# Substitutions in a nanobody against a DUF4180 protein

The target was the DUF4180 domain-containing protein of *Devosia ginsengisoli*.

Target sequence: MIVVPVSRLAPGFLDLSTRIAGEVFQKMEQYSRRLVIQGDIAVEVAASKALHDFVYETNRRGHHLFVPDHESLIARLG

Starting nanobody, numbered sequentially rather than by an antibody scheme: DVQLQESGGGLVQAGGSLRLSCAASGSLLKADEVGWWRQAPGKEREFVARIGFLGIVDLADSVKGRFTISIDSAENTLALQMNRLKPEDTAVYYCFARDGGNYWGQGTQVTVSS

Structure prediction before any mutation:
Amino acid sequence: MIVVPVSRLAPGFLDLSTRIAGEVFQKMEQYSRRLVIQGDIAVEVAASKALHDFVYETNRRGHHLFVPDHESLIARLG
Amino acid sequence: DVQLQESGGGLVQAGGSLRLSCAASGSLLKADEVGWWRQAPGKEREFVARIGFLGIVDLADSVKGRFTISIDSAENTLALQMNRLKPEDTAVYYCFARDGGNYWGQGTQVTVSS
Repeated sequence: MIVVPVSRLAPGFLDLSTRIAGEVFQKMEQYSRRLVIQGDIAVEVAASKALHDFVYETNRRGHHLFVPDHESLIARLG
Repeated sequence: DVQLQESGGGLVQAGGSLRLSCAASGSLLKADEVGWWRQAPGKEREFVARIGFLGIVDLADSVKGRFTISIDSAENTLALQMNRLKPEDTAVYYCFARDGGNYWGQGTQVTVSS
């Protein structure tokens, strides 16, 4: 499992039209690695339906995760 | 084989800004690593910035807060935005990509005058 703070990610990662997130998640699937994006992205999610839907479906599947903070990650892993 | 071509270098006064661009023949998003290195006269080539396999940005301590690295996926170019430039930033800047092998551009000169 790889935990990446949102602040460490390339500009435009949360803008799905840049395809940066898509390539990163595809690489994680190819490596059979679980990816966790950790940080508060509420503003970005509220501003983009595409991002909202992507985050929702990612968390619903539960393999890769978007979590707001470390405590939320620990609770989710449970 | 990845071909890399830098542009945007030049002469700028201290405190100024410059934007470097690197055009690539292969997909920058699919590469293992893309980045910028620099070499000042009489010094070894040194790391400046990269976007790694996971999309994680790493910056050299000397440029943190001043430089930003980004990919323009539509143009397939790697950019380095350099702000608050100092004479110590004077160097030849090289675009770098790792994608099955290591690939370098020919370099672009950046000169910062006091």

All structures and binding outcomes here came from prediction, not measurement.

## 1. I56R

The first mutant put arginine in place of the binder's Ile56, a CDR2 residue that rested against the target's Val4 and Arg8. Computed binding went down sharply, and the starting design remained the running best. The mutant could not be placed reliably on the target. Trading a hydrophobic contact for a positive charge beside Arg8 may have been more than this interface could absorb.

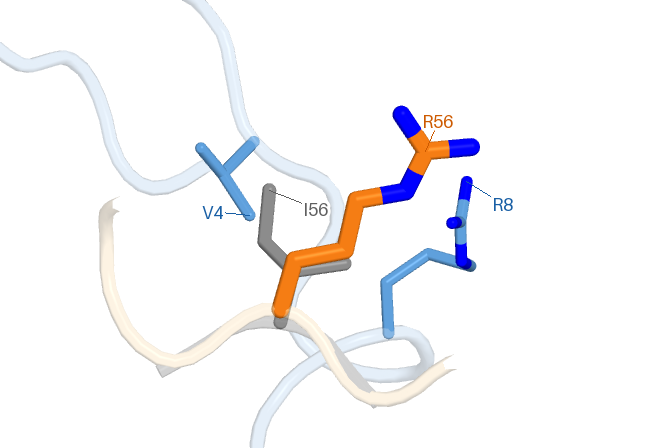
I56R overlaid on the earlier pose, with the old side chain gray, the new one orange, and target Val4 and Arg8 blue. These views use one predicted model apiece and draw its polar contacts as dashes; some don't hold up in repeat predictions, and the text doesn't count them.

## 2. L29F and G55K

In CDR1, Leu29 touched the target's Arg19, Ile20 and Glu23, and its backbone hydrogen-bonded to Lys27. In CDR2, Gly55 shared a backbone hydrogen bond with target Ala10. Replacing both sent computed binding far down. No dependable complex emerged, so crowding by the ring could not be distinguished from a poorly placed lysine charge.

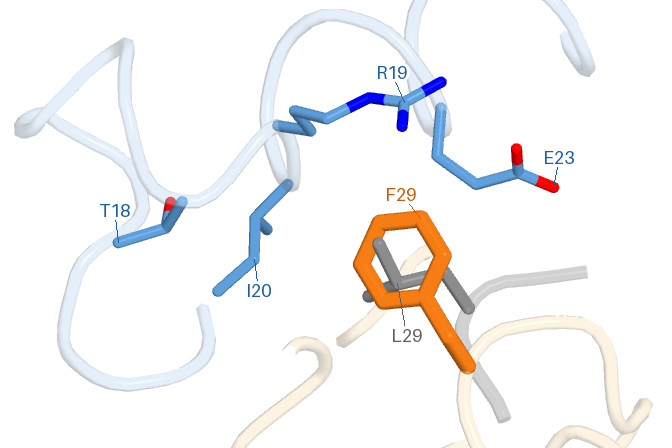
L29F beside target Thr18, Arg19, Ile20 and Glu23.

## 3. G55M and I56R

This mutant changed adjacent CDR2 residues: Gly55, bonded to the backbone of target Ala10, and Ile56, lying against target Val4 and Arg8. Computed binding went up, and the pair entered the running best.

Met55 kept the backbone bond and reached target Ile20 and Val24, while Arg56 touched Val4. Binder Leu54 gained contact with target Val24, and framework Ser70 with target Pro11. In CDR1, Leu29 lost target Ile20, and both Leu29 and Ala31 lost their backbone bonds to target Lys27. Since I56R alone had been harmful, methionine was the likely source of the gain, probably by covering hydrophobic helix surface that glycine could not reach.

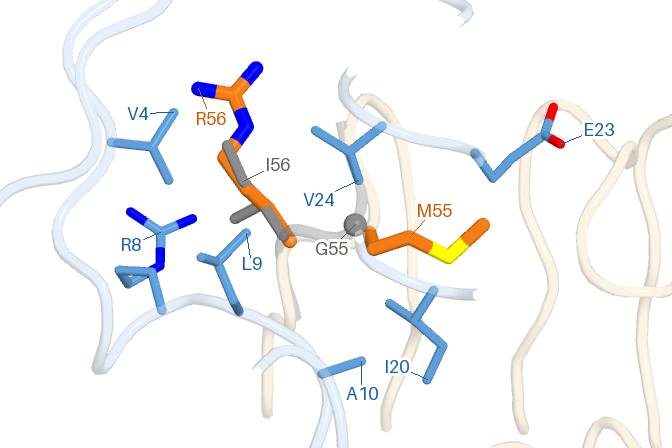
G55M and I56R with target Val4, Arg8, Ala10, Ile20 and Val24.

## 4. M55F

Phenylalanine replaced the binder's new Met55, which lay against target Ile20 and Val24. The result was a large drop in computed binding. The ring kept those contacts and added Glu23, and the backbone bond survived, but binder Phe53 no longer leaned on target Lys27. A rigid ring may have fitted this site less well than a flexible chain, even though it touched more of the target.

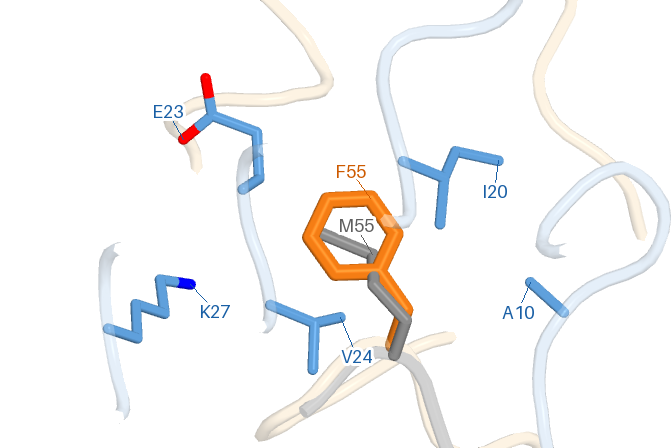
M55F among target Ala10, Ile20, Glu23, Val24 and Lys27.

## 5. K30Y and V57R

Binder Lys30 formed a salt bridge with target Glu23, while binder Val57 paired its backbone with target Arg8 and touched Ala10. With both substituted, computed binding fell steeply, and the prediction settled on no trustworthy arrangement. Tyrosine could not supply the salt bridge, and arginine brought positive charge near Arg8. Either could have been responsible.

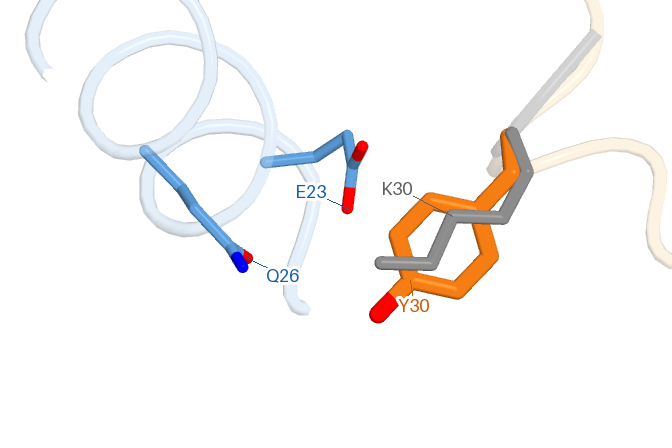
K30Y overlaid on the earlier pose, near target Glu23 and Gln26.

## 6. L54I

Leu54 in CDR2, which contacted the target's hydrophobic Ile2, Val24 and Met28, became its isomer isoleucine. Computed binding rose, making this mutant the running best.

Of those partners, Ile54 retained only Met28, but the backbones of binder Leu29 and Phe53 gained hydrogen bonds to target Lys27. Binder Arg56 also came close to the like charge of target Arg8. Branching nearer the backbone may have settled the loops into a better position around Lys27.

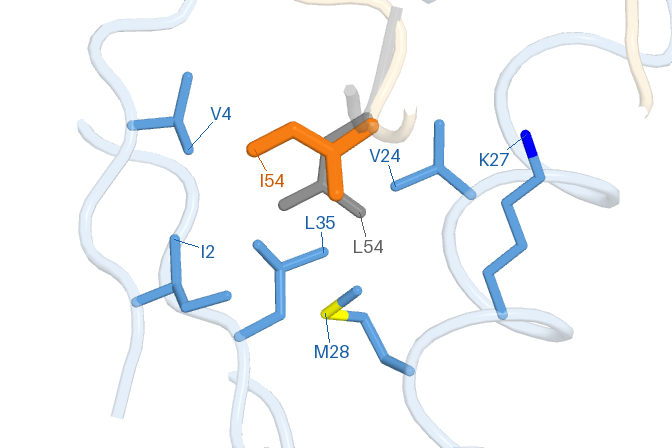
L54I with target Ile2, Val24, Lys27 and Met28.

## 7. V34T

Val34 in CDR1 had no lasting contact with the target. Exchanging it for threonine left computed binding essentially level, and the substitution was not kept. Thr34 made no lasting contact either, so a similarly sized side chain here probably mattered little to the interface.

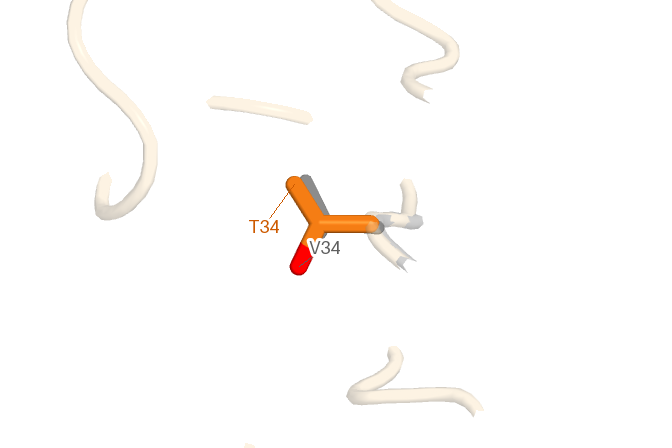
V34T, with no target residue near enough to draw.

## 8. L29V and I54V

Two binder residues were shortened to valine: Leu29, which touched target Arg19 and Glu23 and bonded to Lys27, and Ile54, which touched target Met28. Computed binding went down a long way.

Val29 held only Glu23. Val54 reached target Ile2 and Val4 as well as Met28, binder Phe53 gained target Met28, and binder Met55 gained target Ala10 and Phe13. The losses in CDR1 may have outweighed these additions, although the two substitutions were not separated.

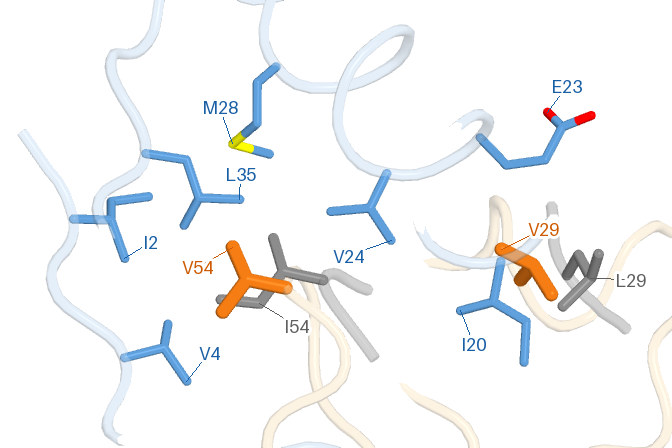
I54V and L29V with target Ile2, Val4, Ile20, Glu23 and Met28.

## 9. A31S and I54V

Ala31 in CDR1 only grazed target Lys27. Its change to serine accompanied the shortening of binder Ile54, next to target Met28. Computed binding declined, so neither was carried forward.

Ser31 made a backbone hydrogen bond to Lys27, Val54 still touched Met28, and binder Phe53 joined it there. These contacts did not explain the decline. Valine at 54 was common to this mutant and the previous one, which cast suspicion on it without isolating it.

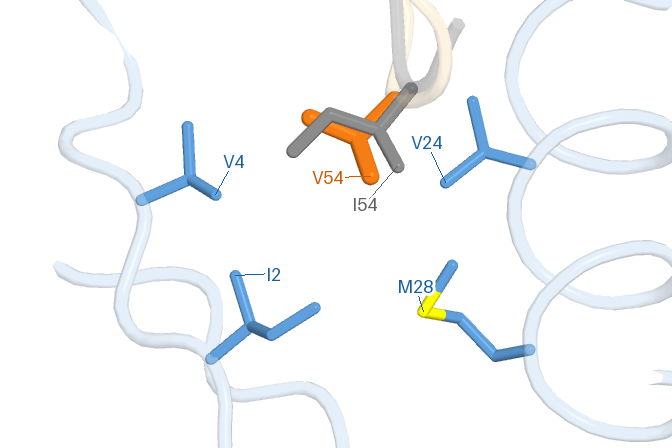
I54V near target Ile2, Val4, Val24 and Met28.

## 10. F53S and D58N

In CDR2, Phe53 lay against target Lys27 and Tyr31 and bonded to Lys27 through its backbone, while Asp58 formed a salt bridge with target Arg8. Substituting both drove computed binding far down and left no credible model of the complex. Losing the aromatic surface, the negative charge or both was the probable cause.

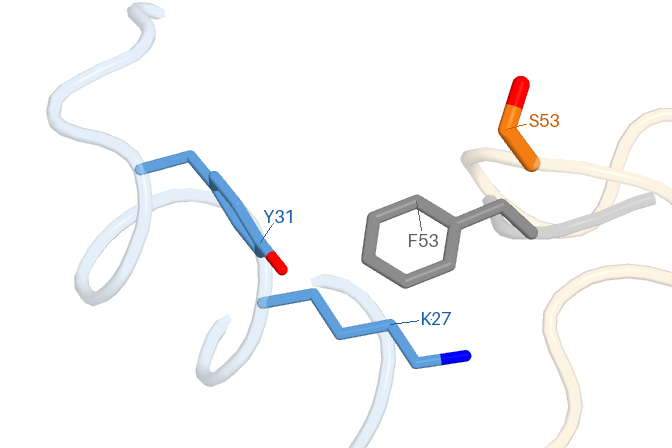
F53S overlaid on the earlier pose, beside target Lys27 and Tyr31.

## 11. V57E and D58E

Glutamate replaced both binder Val57, which bonded to target Arg8 and touched Ala10, and binder Asp58, the salt-bridge partner of Arg8. Computed binding dropped heavily, and the binder's position became uncertain. Extra negative charge near an arginine was evidently not enough: Glu57 may have been too polar beside Ala10, or Glu58 too long for the original pairing.

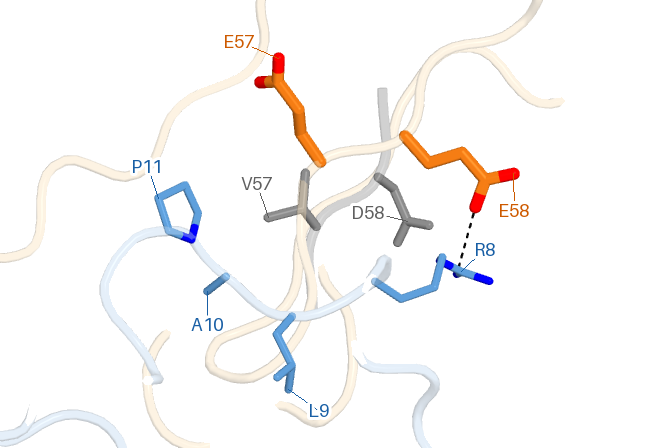
V57E and D58E along target Arg8, Leu9, Ala10 and Pro11.

## 12. L29V and D58E

This mutant shortened binder Leu29, which met target Arg19, Glu23 and Lys27, and lengthened binder Asp58, opposite target Arg8. A steep fall in computed binding followed, with no reliable structure to inspect. Each substitution had already appeared in an unfavorable pair. Side-chain length may thus have mattered even where chemistry was conserved, but neither was tested alone.

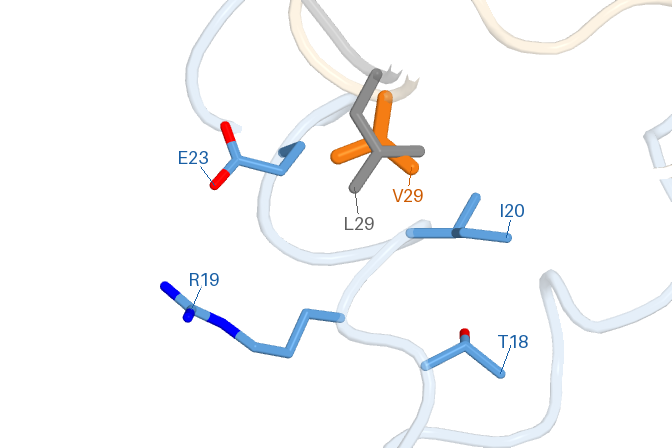
L29V beside target Thr18, Arg19, Ile20 and Glu23.

## 13. G52D

Aspartate replaced Gly52, a CDR2 residue without a persistent target contact. Computed binding went up, and Asp52 joined the running best.

The aspartate had no persistent contact either, and binder Phe53 stopped resting against target Lys27, so the contacts offered no explanation. Replacing a flexible glycine may have steadied the loop, or the negative charge may have suited a site bearing target Lys27 and Arg8.

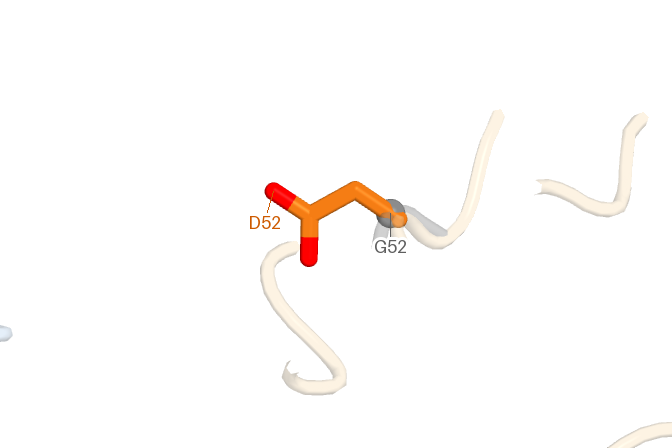
G52D, with no target residue close enough to be shown.

## 14. F53N and V57A

Binder Phe53 touched target Tyr31 and binder Val57 touched target Ala10, while their backbones bonded to Lys27 and Arg8, respectively. With smaller residues at both positions, computed binding went down greatly.

Both backbone bonds survived, but the contacts with Tyr31 and Ala10 vanished, and binder Arg56 no longer lay against Arg8. This suggested that the hydrogen bonds needed support from nonpolar packing at one or both positions.

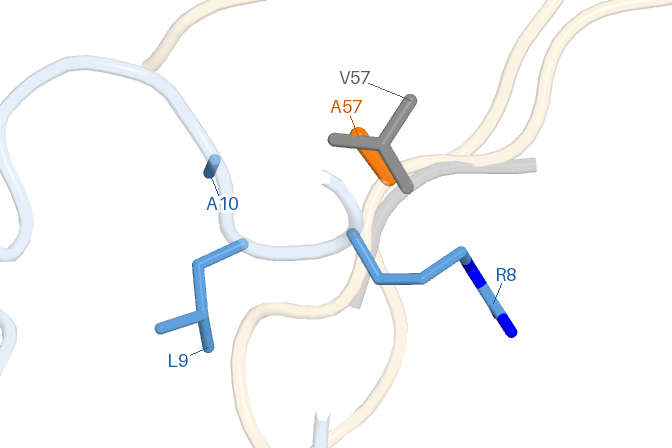
V57A next to target Arg8, Leu9 and Ala10.

## 15. M55L and V57T

Leucine replaced binder Met55, which covered target Ile20 and Val24, and threonine replaced binder Val57, beside target Arg8 and Ala10. Together they lowered computed binding.

Leu55 kept methionine's contacts and added target Glu23. Thr57 still touched Ala10 and made further hydrogen bonds with Arg8, but binder Ile51 lost its contact with Ala10. The branched leucine may have fitted less well, or the threonine hydroxyl may have been costly to bury.

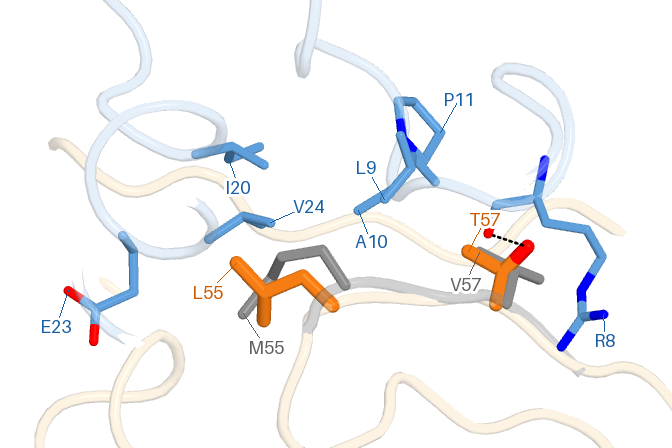
M55L and V57T with target Arg8, Ala10, Ile20, Glu23 and Val24.

## 16. R56V

Binder Arg56 lay against target Val4 and Arg8, close to the latter's positive charge. With valine there, computed binding hardly moved, and the running best kept arginine. Val56 preserved both contacts, and binder Phe53 again leaned on target Lys27. Any relief from charge repulsion may have been offset by valine's smaller surface.

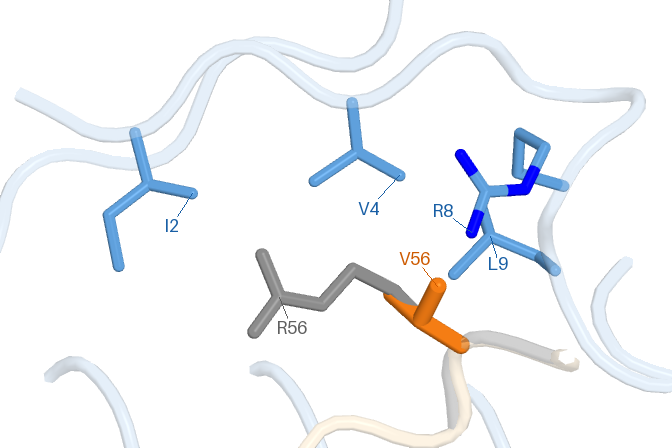
R56V with target Ile2, Val4, Arg8 and Leu9.

## The resulting design and what the target favored

The best design overall was mutant 13, carrying G52D, L54I, G55M and I56R. Its computed binding was far above that of the start, and its interface was predicted with confidence.

Final sequence: DVQLQESGGGLVQAGGSLRLSCAASGSLLKADEVGWWRQAPGKEREFVARIDFIMRVDLADSVKGRFTISIDSAENTLALQMNRLKPEDTAVYYCFARDGGNYWGQGTQVTVSS

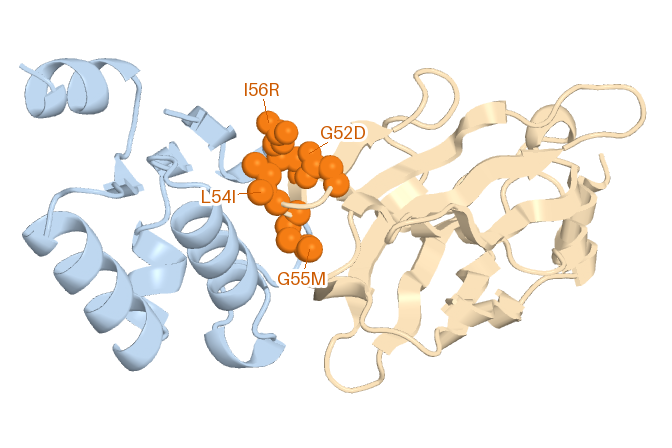
The final complex, with the target pale blue, the binder pale orange and the side chains that differ from the start as orange spheres.

The predictions favored an interface carried mainly by CDR2, with the backbones of binder residues 55 and 57 bonded to target Ala10 and Arg8. Around those bonds they preferred well-fitted nonpolar side chains: flexible methionine at 55 over target Ile20 and Val24, isoleucine at 54, which touched target Ile2 in the final model, phenylalanine at 53 against target Tyr31, and valine at 57 against target Ala10. Aspartate was preferred to glycine at 52 despite having no steady partner. Position 56 accepted arginine or valine in designs containing Met55.

The best design also retained salt bridges from binder Lys30 to target Glu23 and from binder Asp58 to target Arg8, along with binder Leu29 against target Arg19. Support for these three residues, as for Phe53 and Val57, came only from paired substitutions.

The predictions argued against phenylalanine at 55 and against arginine at 56 while 55 remained glycine. Less directly, they disfavored shortening residues 29, 53 or 54, putting a charge at 57, and disturbing either salt bridge.